# Antibody substitutions against a carboxymuconolactone decarboxylase-like protein

The target is a bacterial carboxymuconolactone decarboxylase-like domain-containing protein.

Target sequence: MKHHKIVSNARELFGDIAPTFVRYSEEVLFEDVWRREQLSLRERSLLTVSALVAGGLTEQLHYHLHLAQENGLTEEELIEAMTHLAFYAGWPRAAAAIQVAKDVFQGNTEG

Starting Fv, numbered sequentially along each chain: VH: QVQLQESGPGLVKPSQTLSLTCSFSGFPLNTNAIRIGWIRQPSGKGLEWLAYIQADDKTFYNPSLKSRLTISKDTSKNQVSLKITSVTAADTAVYFCARFDGIPIDYWGQGTLVTVSS VL: DIQMTQSTSSLSASVGDRVTITCRASQRLYGLVAWYQQKPGKAVKLLIYYSSQLESGVPSRFSGSGSGTDYTLTISSLQQEDFATYFCQQTYRRPPTFGQGTKLEIK

All structures and substitution effects here come from computation rather than experiment.

## VH P to S at position 104

Substituting P to S at position 104 of VH is predicted to be beneficial. In CDR-H3, P104 only grazes target E70, whereas S104 hydrogen-bonds to target K5. The hydroxyl may explain the gain, as may a freer loop backbone, since new contacts appear elsewhere, including VL Y30 against target E59. This candidate becomes the incumbent.

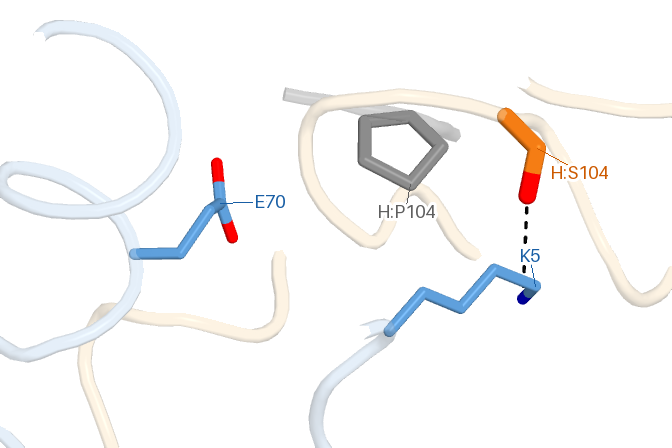
VH P to S at position 104, with the old side chain gray, the new one orange, and target K5 and E70 blue. Each close-up shows one of several predicted models, with close polar atoms joined by dashes; a bond that most other predictions lack is treated as absent in the text.

## VH P to H at position 28 and VL Y to S at position 30

Pairing VH P to H at position 28 with VL Y to S at position 30 is strongly disfavored by the calculation. VH P28 has no stable target contact, while VL Y30 rests against target E59 and H62 and hydrogen-bonds to the latter. The candidate cannot be placed reliably. Losing the aromatic ring is a plausible cause, but neither substitution is tested alone. The incumbent stands.

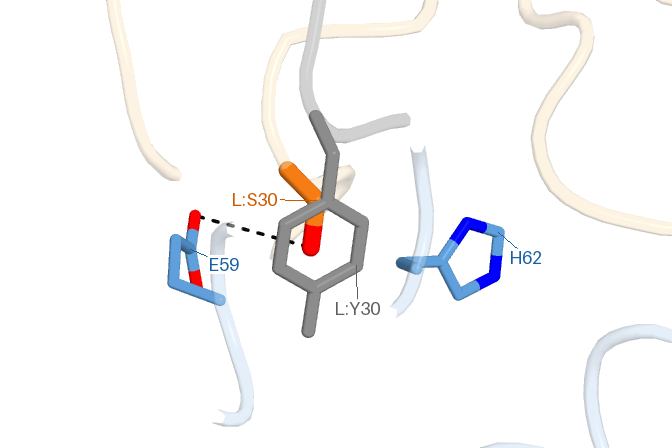
VL Y to S at position 30, with target E59 and H62.

## VH T to S at position 31 and VL Y to L at position 92

VH T to S at position 31 with VL Y to L at position 92 is computed to be highly unfavorable. VH T31 makes no lasting contact. VL Y92, in CDR-L3, lies against target H62, D103 and V104, hydrogen-bonds to H62 and makes a backbone hydrogen bond to target H66. Its loss is the likelier cause, though the candidate has no dependable pose to inspect. Neither substitution is kept.

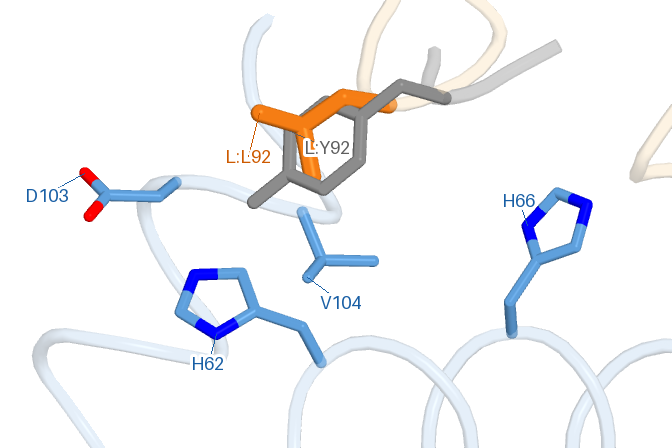
VL Y to L at position 92, with target H62, H66, D103 and V104.

## VL S to N at position 52

The calculation strongly disfavors VL S to N at position 52. This CDR-L2 serine only brushes target E12, yet with asparagine the complex cannot be modelled confidently. A larger side chain may fit poorly, but so light a contact does not explain the size of the effect. Serine stays.

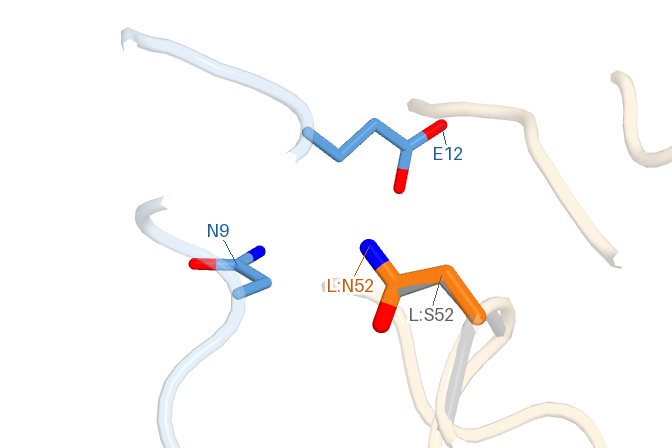
VL S to N at position 52, overlaid on the incumbent's pose, with target N9 and E12.

## VH G to Y at position 102

VH G to Y at position 102 is predicted to be highly beneficial. Lacking a side chain, this CDR-H3 glycine scarcely reaches target H66 and E70. Tyrosine packs against target Y63, H66, L67 and E70, and hydrogen-bonds to Y63 and the backbone of target K5. Its ring appears to cover unused surface while its hydroxyl suits the polar groups nearby. The candidate becomes the incumbent, retaining VH S104.

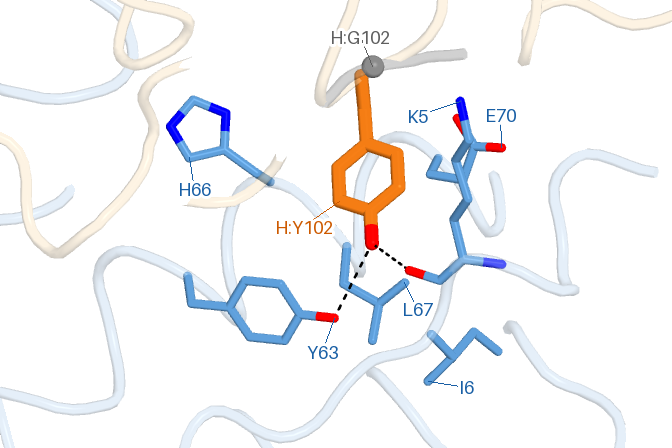
VH G to Y at position 102, with target K5, Y63, H66, L67 and E70.

## VL Y to L at position 92

On its own, VL Y to L at position 92 is predicted to be deleterious. Leucine still touches target H62 and keeps the backbone bond to target H66. However, it loses the hydrogen bond to H62 and the packing against target D103 and V104, presumably because it is shorter and has no hydroxyl. A new contact between VL L32 and target H62 does not compensate, and tyrosine stays.

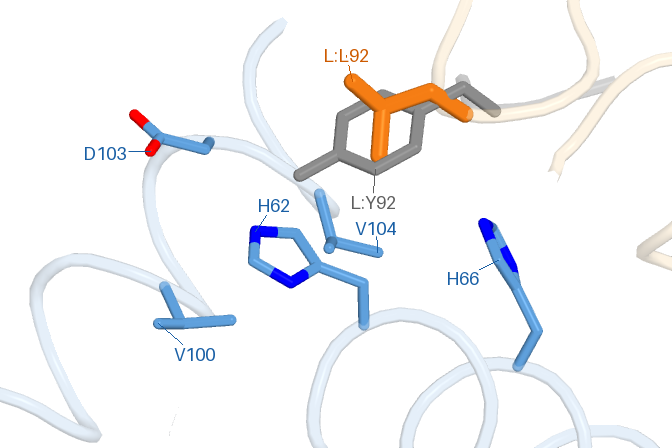
VL Y to L at position 92, with target H62, H66, V100, D103 and V104.

## VL Y to M at position 50

VL Y to M at position 50 is computed to be unfavorable. The CDR-L2 tyrosine spans target V7, N9 and Y63, while methionine reaches only Y63, suggesting that a broad ring bridges these residues better than a slender chain. Salt bridges to target K2 appear elsewhere, but the one between VH D101 and target K5 disappears. The incumbent is retained.

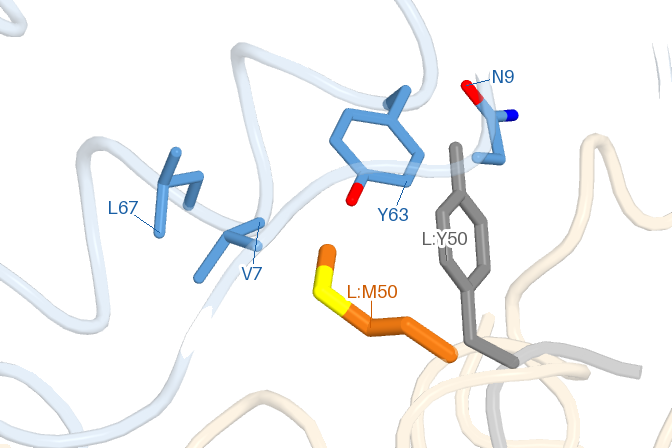
VL Y to M at position 50, with target V7, N9, Y63 and L67.

## VH S to A at position 104 and VL Y to R at position 92

Together, VH S to A at position 104 and VL Y to R at position 92 are strongly disfavored by the calculation. Alanine lacks the hydroxyl that serine offers target K5, and arginine puts a flexible cation where a ring meets target H62, D103 and V104. No reliable pose emerges, and this candidate cannot separate the two effects. Both substitutions are dropped.

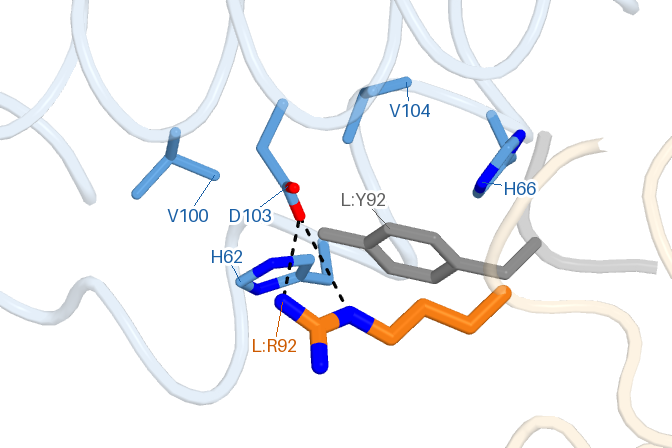
VL Y to R at position 92, with target H62, H66, D103 and V104.

## VL Y to R at position 49

The framework substitution VL Y to R at position 49 is predicted to be deleterious. Tyrosine lies against target K5 and V7, whereas arginine finds no steady partner. Although hydrogen bonds form elsewhere, target K5 also loses its links to VH D101 and S104, so a positive charge beside this lysine may unsettle it. Tyrosine is kept.

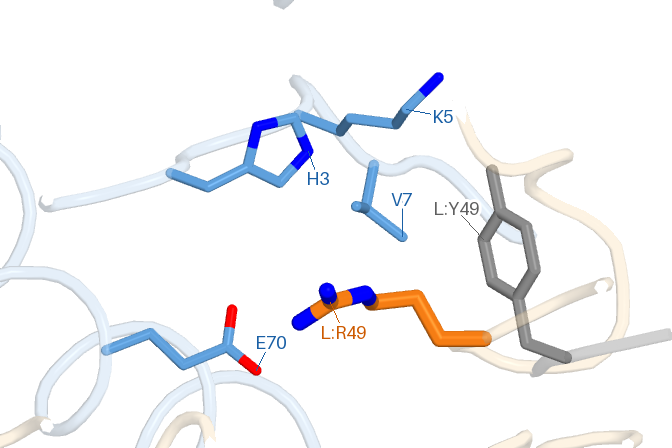
VL Y to R at position 49, with target H3, K5, V7 and E70.

## VH F to T at position 60

The calculation disfavors VH F to T at position 60. In CDR-H2, phenylalanine just grazes target T109, and threonine similarly grazes target N108. The cost may be indirect: VH K58 loses its packing and salt bridge with target E110, though VH K66 gains packing there. The incumbent holds.

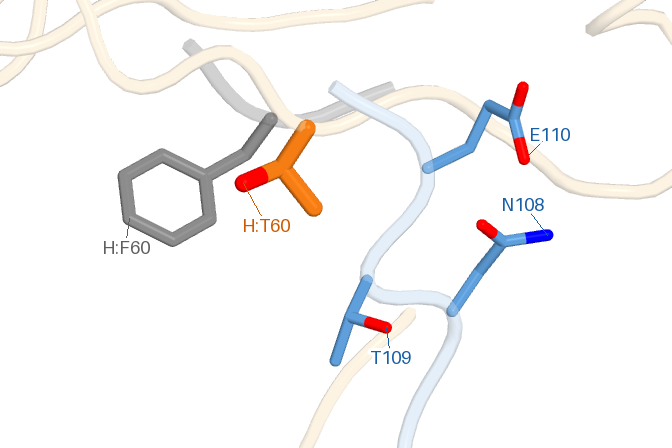
VH F to T at position 60, with target N108, T109 and E110.

## VL Y to R at position 92

Made alone, VL Y to R at position 92 is computed to be highly unfavorable. Again there is no trustworthy pose, so arginine suffices for a large loss even with VH S104 intact. Since leucine also falls short, the surface around target H62 and V104 seems to prefer a hydroxyl-bearing ring and to tolerate a cation least. Tyrosine remains.

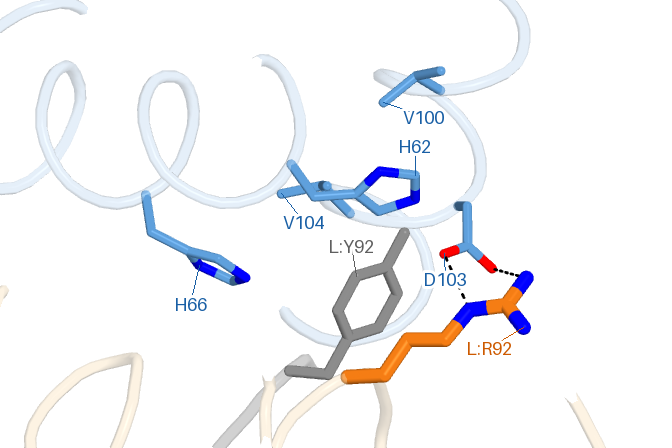
VL Y to R at position 92, with target H62, H66, V100, D103 and V104.

## VH Y to L at position 102 and VL S to R at position 52

Combining VH Y to L at position 102 with VL S to R at position 52 is predicted to be severely deleterious. Leucine removes the ring and hydroxyl that engage target Y63 and its neighbors. Arginine replaces a serine that now touches and hydrogen-bonds to target E12, and may be too bulky despite its complementary charge. The pose is uncertain and either substitution could be responsible. Neither is kept.

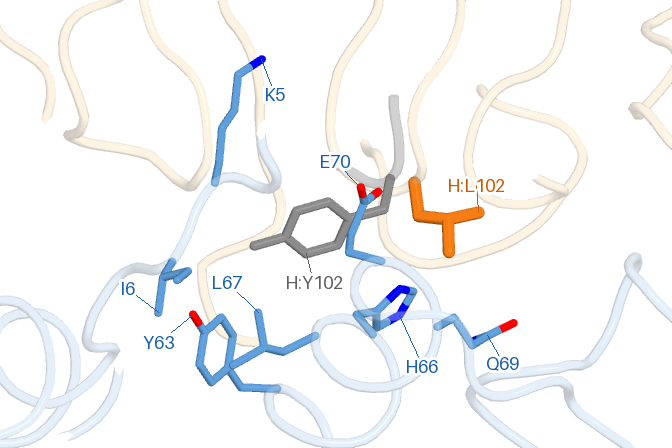
VH Y to L at position 102, with target K5, Y63, H66, L67 and E70.

## VL R to K at position 93

VL R to K at position 93 is disfavored by the calculation. The CDR-L3 arginine hydrogen-bonds to the backbone of target D103 and leans on target V104 and Q106, all of which lysine merely skims. Charge is conserved, so the reach and shape of the guanidinium group probably matter. Arginine stays.

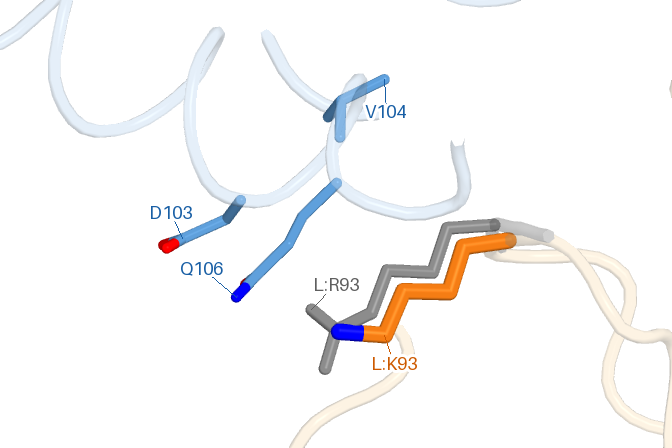
VL R to K at position 93, with target D103, V104 and Q106.

## VH Y to F at position 61

VH Y to F at position 61 is predicted to be neutral. Either CDR-H2 ring rests on target G111, and phenylalanine adds a backbone-to-backbone hydrogen bond with target T109. The hydroxyl appears dispensable, but without a clear gain the incumbent stands.

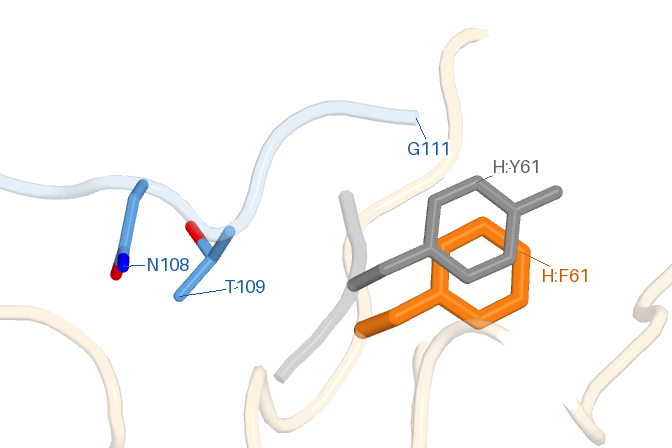
VH Y to F at position 61, with target N108, T109 and G111.

## VL R to P at position 28

The calculation is essentially indifferent to VL R to P at position 28. Proline gives up this CDR-L1 position's salt bridge to target E59, while one forms between VH D106 and target K2. These changes may offset each other, or the original bridge may contribute little. The substitution is not adopted.

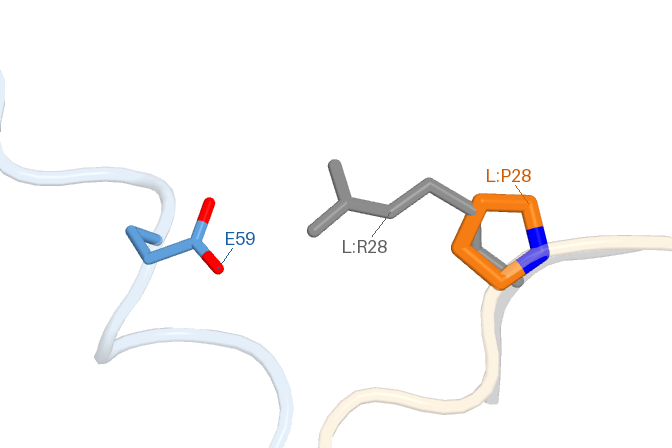
VL R to P at position 28, with target E59.

## VH T to K at position 59

VH T to K at position 59 is computed to be neutral. Threonine lightly contacts target T109, E110 and G111. Lysine bonds to target E110 backbone to backbone, making no direct use of its charge, while VH K58 and K66 lose their links to that glutamate. Contacts seem merely to be traded, and threonine stays.

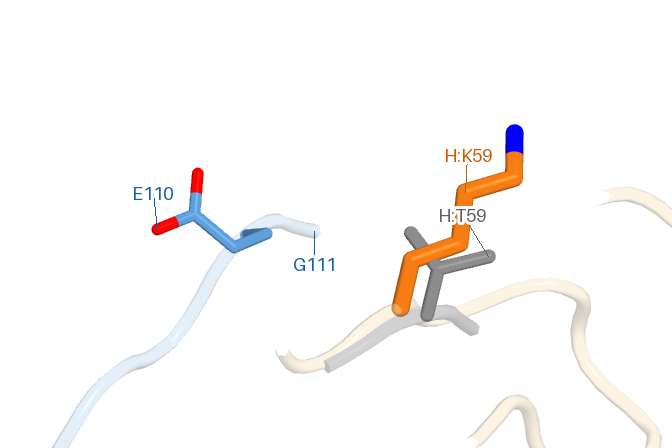
VH T to K at position 59, with target E110 and G111.

## VH R to N at position 35 and VL L to F at position 32

VH R to N at position 35 with VL L to F at position 32 is favored by the calculation. Neither residue at VH position 35 holds a target contact. In CDR-L1, F32 meets target Y63 and H66 as leucine does, and may suit their rings better. VL Y50, S51 and S52 also gain hydrogen bonds to target N9. Neither substitution can be credited alone, and both enter the incumbent.

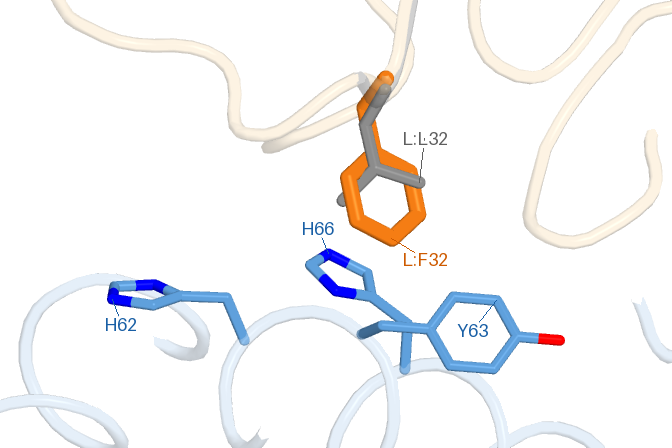
VL L to F at position 32, with target H62, Y63 and H66.

## The resulting design and the target's preferences

The best design carries VH N35, Y102 and S104 together with VL F32. The calculation strongly favors it over the start, and its interface is modelled with confidence.

Final sequence: VH: QVQLQESGPGLVKPSQTLSLTCSFSGFPLNTNAINIGWIRQPSGKGLEWLAYIQADDKTFYNPSLKSRLTISKDTSKNQVSLKITSVTAADTAVYFCARFDYISIDYWGQGTLVTVSS VL: DIQMTQSTSSLSASVGDRVTITCRASQRLYGFVAWYQQKPGKAVKLLIYYSSQLESGVPSRFSGSGSGTDYTLTISSLQQEDFATYFCQQTYRRPPTFGQGTKLEIK

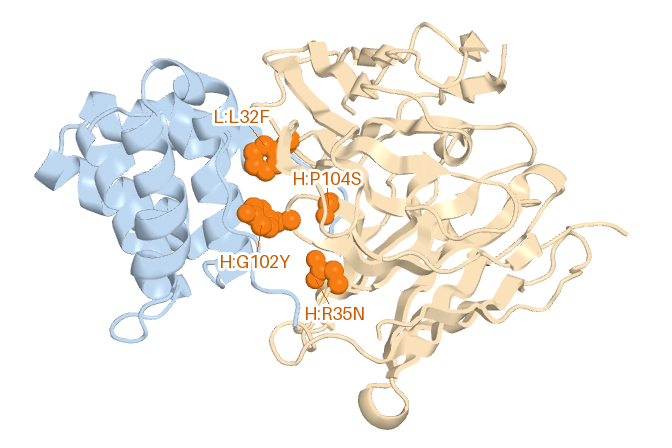
The final complex, with the target pale blue, the binder pale orange and side chains that differ from the start as orange spheres.

The predictions favor aromatic side chains against the target helix bearing H62, Y63, H66 and L67. Tyrosine at VH 102 and VL 92 supplies both packing and hydrogen bonds, and VL Y50 links that helix to the target's N-terminal loop. VL F32 fits the pattern, though it is supported only alongside VH N35.

Around target K5, the models favor the hydroxyl of VH S104 and the ring of VL Y49, with acidic VH D101, VH D106 and VL E55 supplying salt bridges. They also favor a small serine at VL 52, near target N9 and E12, and arginine at VL 93, near the backbone of target D103.

The calculations argue against replacing the tested VL tyrosines with nonaromatic residues, especially arginine at position 92, and against enlarging VL S52, shortening VL R93 to lysine or exchanging VH F60 for threonine. VL 28, VH 59 and VH 61 tolerate the substitutions tried, with no predicted gain.